# Exploring a nanobody interface, substitution by substitution

The target is gamma interferon inducible lysosomal thiol reductase from Diversisporales.

Target sequence: MRREYYFFLACVFIVGYFLFPSNRLHPRKVLYDLNKPKVPVQLFVMSRCPDAVACESVFGEVLKQTNDITTITTNYVATLNDSAPYGASCKHEDIECIGNIQQLCFRYFYPDQATFFNFLLCLNRYIPKIGSRDWAMQCSKEMGVDYTPVDKCANSNHGRSLFIKSVGITNSYGVTKSCTIYIKGKLRCIKDDYWYDCPGGHEVNDFVRSIQDTYEGIE

Starting nanobody sequence: QVQLVESGGGLVQPGGSLRLSCAASGIDISDYAVGWYRQAPGKQRELVARSFPEFGAMYADSVKGRFTISRDNDKSTVYLQMNSLKPEDTAVYYCNIFGYDGKTFLPFESWGQGTQVTVSS

Predicted structure:
Amino acid sequence: MRREYYFFLACVFIVGYFLFPSNRLHPRKVLYDLNKPKVPVQLFVMSRCPDAVACESVFGEVLKQTNDITTITTNYVATLNDSAPYGASCKHEDIECIGNIQQLCFRYFYPDQATFFNFLLCLNRYIPKIGSRDWAMQCSKEMGVDYTPVDKCANSNHGRSLFIKSVGITNSYGVTKSCTIYIKGKLRCIKDDYWYDCPGGHEVNDFVRSIQDTYEGIE
Amino acid sequence: QVQLVESGGGLVQPGGSLRLSCAASGIDISDYAVGWYRQAPGKQRELVARSFPEFGAMYADSVKGRFTISRDNDKSTVYLQMNSLKPEDTAVYYCNIFGYDGKTFLPFESWGQGTQVTVSS
């Protein structure tokens, strides 16, 4: 009885060390072989689109679970137009074009994807303010970064060039709907009023599974 | 294949200067942000300076006025001039490229293996 009690306590301590590791020991399926290429995820969006806001909210949660194994980027949906002030016509008017450029310029200076994505989520808290200088500056402050270089970029030919290039990339994928989701170069899901063309589902855990399967070479 | 090789580290007295170099191969650095990071023992890696193709450079507050990042695109080399060195600057210094693929705008990054800088009397 006394030996079995001691042995039971010893097993609990040993199991405790393996099941509840310190930060140096992470056995709960968050440890990846980081020598493999990260899984590319592309979100094709418009900065003032409610569907993009919904999609980006989902992928904010996806990024929290997959940051070590994925790269996530946005590219922008618009119609190229050399005569337009920003070189493209945006569905939600020129203020949306400005919003798109602000997001591209922010990513240019602050390329850490968690920082960039949290900047998007901050902007999305109030869609009618997306494209305003003050709102972008406030969201940059919340990210702990200086908005000054982003503002200069957004008011420059370089910012316009980033936008035109991003629209060109979106067109090269044949994408016309905000939000369209590609994982490793394949269409994974569309959110346009409702979710469709989403084999494998459209919940956070569904996208995490798709990314993990792709990373492990199952897909 | 992108490769980054740092050099120019060493031991220096407080108030001294060092010039770090980062030779890049397999990439044209003229279109990319190139930076220097450092990691002191027991601390997280932190940004020191980053040079952009346009819009100049950004510096950590702790090095502003003392450090200068520069690049020579023809030699595929990035420099960090470090003046008025302090013991707090002791770290391994890493060269880094961060950029976006021209066909997809997917981010990529590359790191060097680092060079030791030690500031002590």

All structures and binding outcomes here are computed, and none is measured.

## Step 1: Leu106→Lys

What would you expect Leu106→Lys in the nanobody's CDR3 loop (numbering each chain sequentially) to do to binding?

Prediction: Probably weaken it greatly. Leu106 rests against the target's Pro40 and Gln42, whereas the lysine variant has no reliable bound position. A charge seems a poor match for the nonpolar proline ring. Leucine stays.

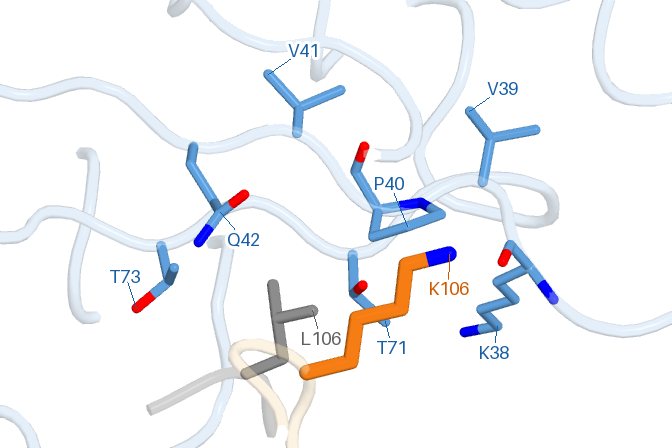
Leu106→Lys overlaid on the earlier pose near target Pro40 and Gln42, with the old side chain gray, the new one orange and target residues blue. Only one of the repeated predictions is pictured each time, with dashes for its possible hydrogen bonds; only those that persist from model to model count as bonds in the text.

## Step 2: Phe98→Leu and Leu106→Val

If Phe98→Leu and Leu106→Val were the only changes, would binding remain the same?

Prediction: No, it would fall sharply. Originally, Phe98 in CDR3 touches target Pro111, and Leu106 meets target Pro40 and Gln42. With both shrunk, no convincing complex emerges. They may no longer reach, though neither can be blamed alone. Both are dropped.

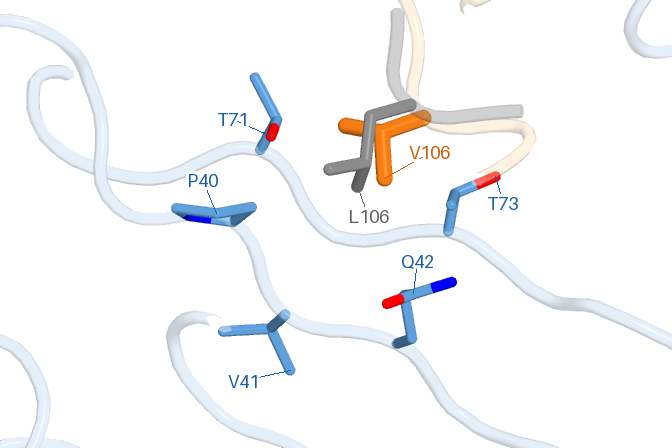
Leu106→Val beside target Pro40 and Gln42.

## Step 3: Phe55→Leu

Should we expect Phe55→Leu to leave binding intact, or change it?

Prediction: Change it, much for the worse. In CDR2, Phe55 lies against target Phe109, Lys152, Cys153 and His158. With leucine, the nanobody's placement becomes uncertain, suggesting that this patch needs a broad ring. Phe55 remains.

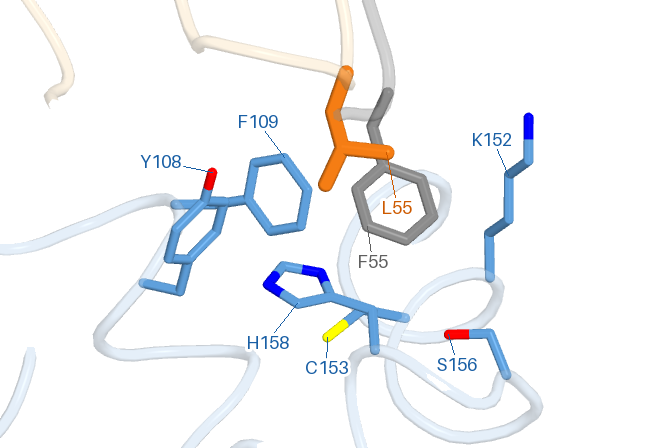
Phe55→Leu among target Phe109, Lys152, Cys153 and His158.

## Step 4: Phe105→Val

True or false: with Phe105→Val, the nanobody no longer binds as well.

Prediction: True, it binds less well. Phe105 in CDR3 covers Lys165, Ser166 and Ile169 on a target helix. Valine is probably too short to span them, and the variant lacks a dependable pose, so it is discarded.

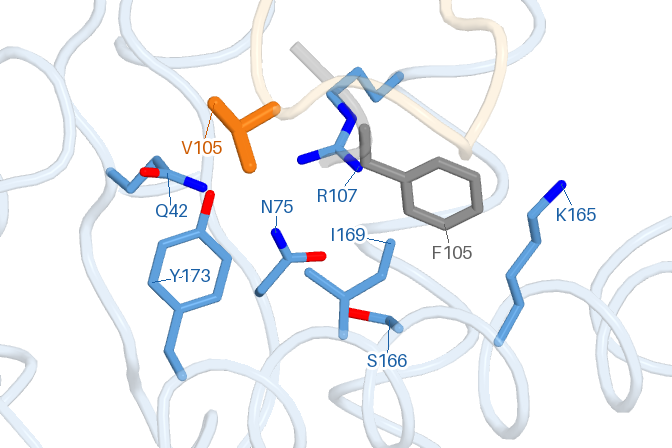
Phe105→Val overlaid on the earlier pose near target Lys165, Ser166 and Ile169.

## Step 5: Phe52→Val

What, if anything, would Phe52→Val do to binding?

Prediction: Probably weaken it severely. Phe52 in CDR2 nestles against two target aromatics, Tyr108 and Phe109. Valine gives no trustworthy complex, plausibly because ring-to-ring packing is lost. Phe52 is retained.

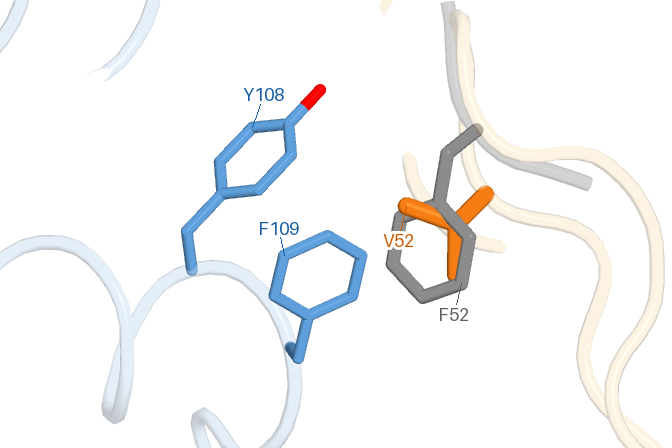
Phe52→Val beside target Tyr108 and Phe109.

## Step 6: Met58→Tyr and Phe98→Trp

With Met58→Tyr and Phe98→Trp as the only differences, would binding hold steady?

Prediction: No, it would drop steeply. Met58 in CDR2 contacts target Phe109 and Tyr110, while Phe98 meets target Pro111. Enlarging both leaves the docking uncertain. Crowding is possible, but the pair does not reveal where. Neither is kept.

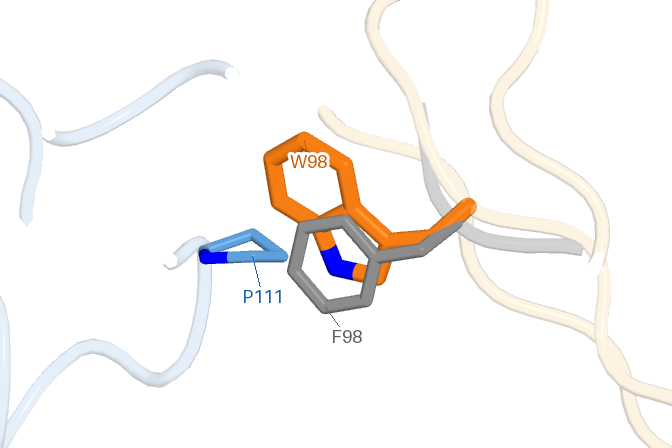
Phe98→Trp overlaid on the earlier pose beside target Pro111.

## Step 7: Phe52→His

Should Phe52→His preserve binding or alter it?

Prediction: Alter it, greatly for the worse. Histidine retains a ring, yet no clear pose replaces the packing against target Tyr108 and Phe109. It may be too small and polar. The starting nanobody remains the best design so far.

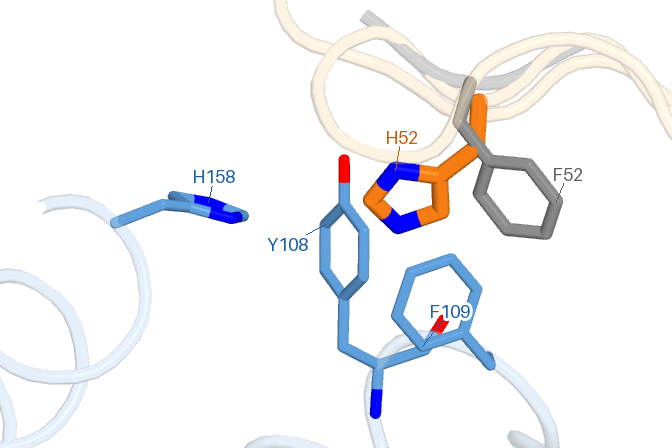
Phe52→His overlaid on the earlier pose near target Tyr108, Phe109 and His158.

## Step 8: Gly102→Asp

True or false: with Gly102→Asp, binding falls short of the best design so far.

Prediction: False; it binds far better. Gly102 in CDR3 only grazes target Lys165 and Ile169, whereas aspartate forms a salt bridge with that lysine. Elsewhere, the nanobody's Arg50 gains a hydrogen bond to the backbone of target Tyr108, Phe98 packs against that tyrosine, and Tyr100 reaches target Leu162. The charge pair may help seat the whole interface. Asp102 is carried forward.

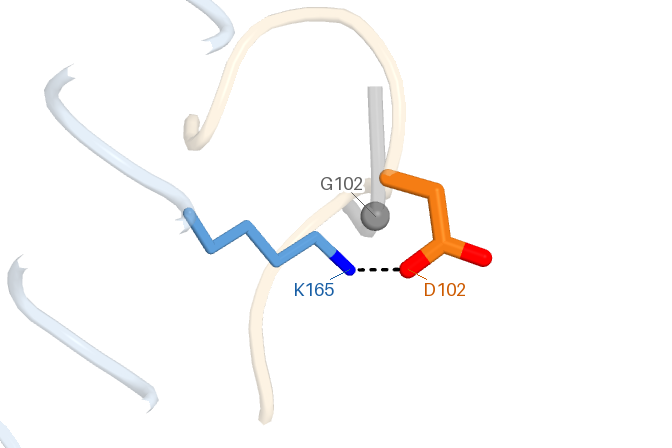
Gly102→Asp beside target Lys165.

## Step 9: Thr104→Tyr

How would you expect Thr104→Tyr to affect binding?

Prediction: Probably weaken it. Thr104 in CDR3 now makes a backbone hydrogen bond to target Gln42. Tyrosine loses it and merely brushes target Gln42, Ile169 and Tyr173, while the new packing by the nanobody's Phe98 and Tyr100 disappears. Its bulk may displace the loop. Threonine stays.

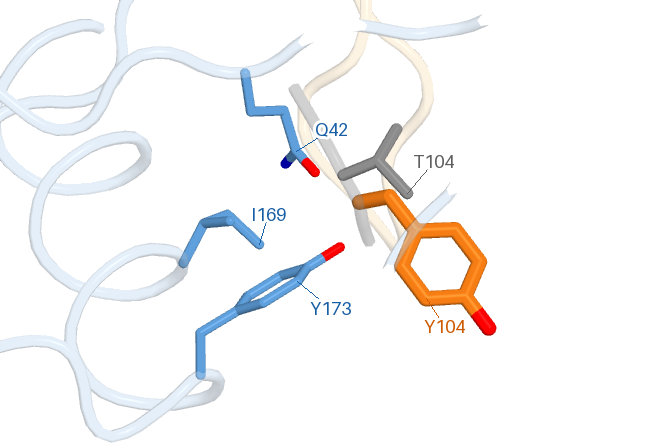
Thr104→Tyr near target Gln42, Ile169 and Tyr173.

## Step 10: Arg50→Asn and Phe105→Tyr

If only Arg50→Asn and Phe105→Tyr were introduced, would binding remain the same?

Prediction: Yes, roughly. Arg50 in CDR2 hydrogen-bonds to the target backbone at Tyr108 and Phe109 and touches Pro111; asparagine hardly reaches Phe109. Tyr105 keeps most of the helix packing, adding a backbone hydrogen bond to target Thr73 and a bond to the backbone of target Leu162.

The nanobody's Tyr100 gains a bond to target Arg107's backbone, but Phe98, Tyr100 and Pro107 on the nanobody lose packing. Gains and losses may cancel. Neither substitution is adopted.

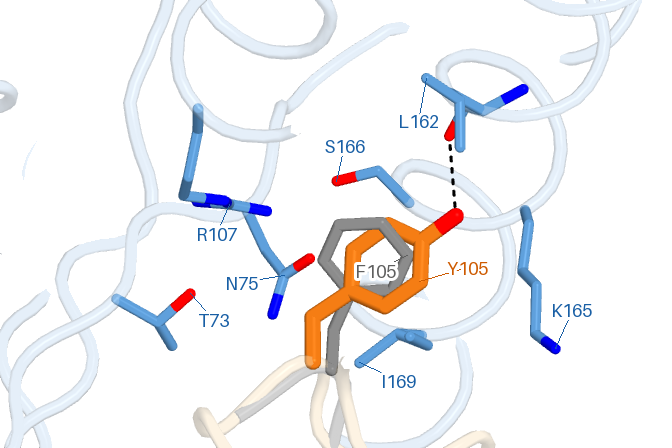
Phe105→Tyr among target Thr73, Leu162, Lys165 and Ile169.

## Step 11: Phe52→Tyr

Should we expect Phe52→Tyr to leave binding as it is?

Prediction: No, it changes for the worse. Tyrosine still lies against target Tyr108 and Phe109 and adds a hydrogen bond to the latter's backbone. However, Arg50 loses its bond to target Tyr108, and Tyr100 leaves target Leu162. Accommodating the hydroxyl may cost more than it returns. Phe52 stays.

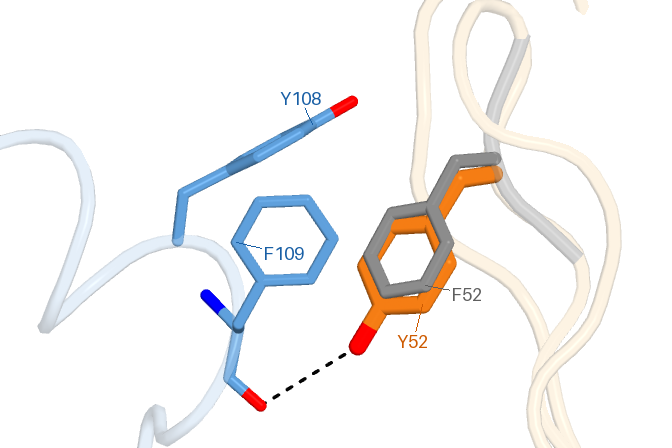
Phe52→Tyr beside target Tyr108 and Phe109.

## Step 12: Phe98→Trp

True or false: with Phe98→Trp alone, the nanobody binds less well than the best design so far.

Prediction: False; it binds better. Tryptophan keeps the contacts with target Tyr108 and Pro111 and extends to Arg107, which the nanobody's Pro107 stops touching. The larger ring probably covers this patch more fully, and it is kept. Step 6's loss may therefore reflect Met58→Tyr or the absence of Asp102.

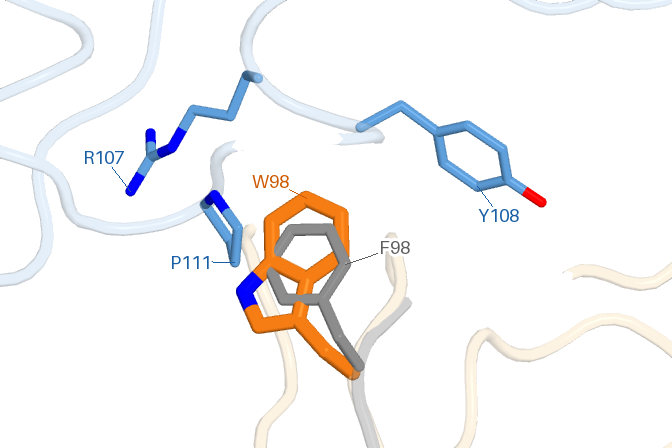
Phe98→Trp among target Arg107, Tyr108 and Pro111.

## Step 13: Tyr32→Leu and Leu106→Ile

What would you expect Tyr32→Leu with Leu106→Ile to do to binding?

Prediction: Probably strengthen it. Position 32 in CDR1 has no lasting target contact before or after, and Ile106 meets target Pro40 and Gln42 as leucine does. The contacts do not explain the gain, and neither substitution can take sole credit. Both are carried forward.

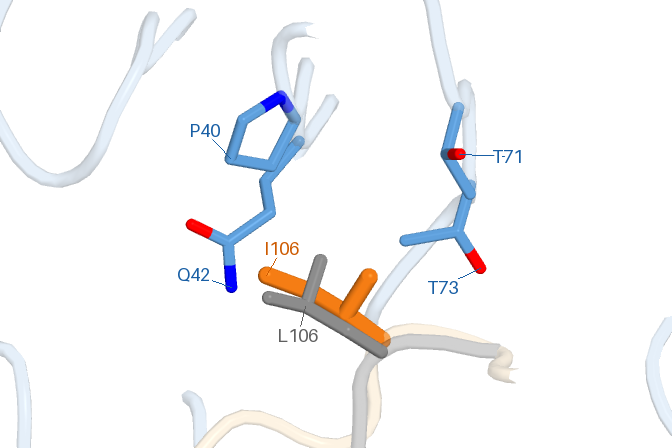
Leu106→Ile beside target Pro40 and Gln42.

## Step 14: Thr104→Arg

If Thr104→Arg were the only difference, would binding be unchanged?

Prediction: No, it would decrease greatly. Arginine retains the backbone hydrogen bond to target Gln42 and adds one to Asn75. Yet Arg50 loses its bond to target Tyr108, and Met58 loses target Phe109. As with tyrosine, a large residue here seems to disturb contacts elsewhere. Thr104 remains.

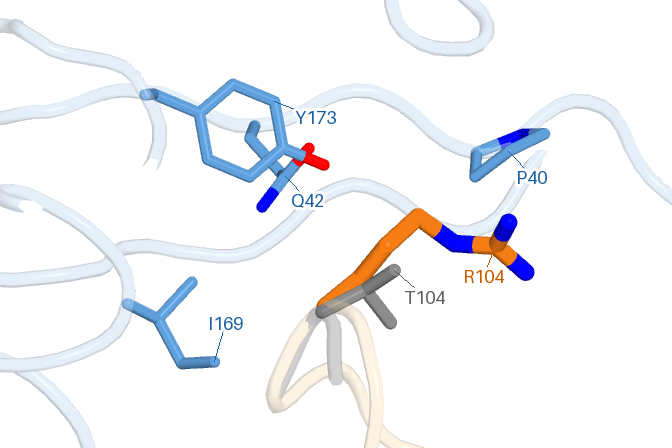
Thr104→Arg near target Pro40, Gln42, Ile169 and Tyr173.

## Step 15: Arg50→Lys

Should Arg50→Lys leave binding intact, or change it?

Prediction: Change it, for the worse. Lysine loses both hydrogen bonds to the target backbone at Tyr108 and Phe109 and only skims Pro111. Charge alone apparently cannot replace arginine's forked set of donors; in step 10, Tyr105 may have offset a similar loss. Arginine stays.

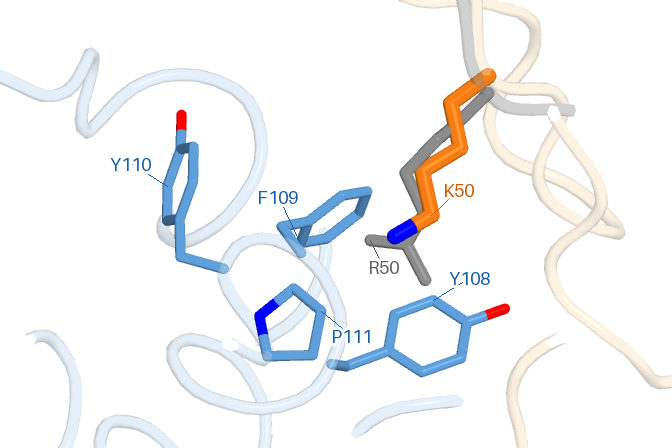
Arg50→Lys near target Tyr108, Phe109 and Pro111.

## Step 16: Met58→Lys

True or false: with Met58→Lys, the nanobody no longer binds as well.

Prediction: True, it binds far less well. Methionine lies against target Phe109 and Tyr110, whereas lysine finds no stable contact. Arg50 also loses both bonds to the target backbone, and Glu54 stops packing against target His158. This aromatic patch likely prefers an uncharged partner. Met58 is retained.

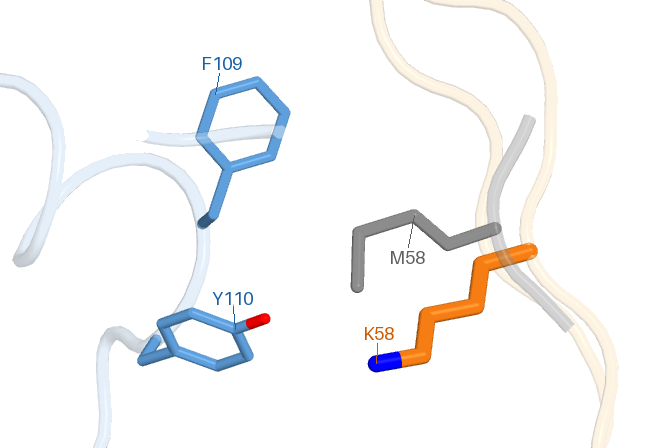
Met58→Lys beside target Phe109 and Tyr110.

## What this target wants from a binder

The best design overall comes from step 13. It combines Tyr32→Leu, Phe98→Trp, Gly102→Asp and Leu106→Ile, and is predicted to bind far better than the start, with a confidently modelled interface.

Final sequence: QVQLVESGGGLVQPGGSLRLSCAASGIDISDLAVGWYRQAPGKQRELVARSFPEFGAMYADSVKGRFTISRDNDKSTVYLQMNSLKPEDTAVYYCNIWGYDDKTFIPFESWGQGTQVTVSS

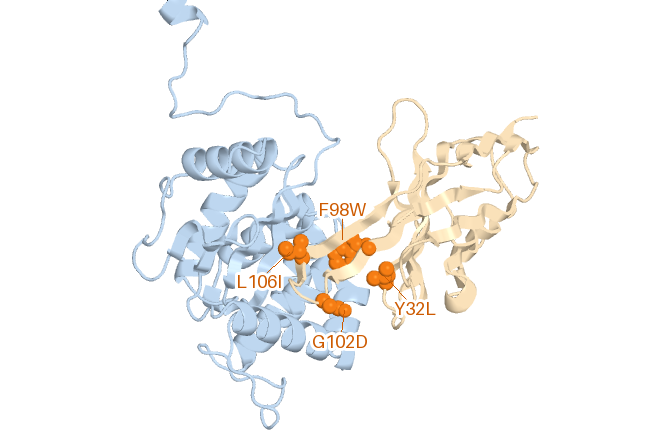
The final complex, with the target pale blue, the nanobody pale orange and side chains that differ from the start as orange spheres.

Around the target's Arg107 to Pro111 stretch, the predictions favor a nanobody with phenylalanines at 52 and 55, tryptophan at 98, methionine at 58 and Arg50 bonding to the backbone. Against the target helix bearing Lys165, they favor an aromatic residue at 105 and aspartate at 102. That aspartate brings the largest predicted gain, although its salt bridge is not among the final model's contacts. Near target Pro40 and Gln42, they favor compact Thr104 and isoleucine or leucine at 106.

The predictions argue against shrinking the contacting aromatics, putting lysine at 50, 58 or 106, or adding bulk at 104. They also disfavor an extra hydrogen bond that comes at the expense of existing contacts, as with tyrosine at 52.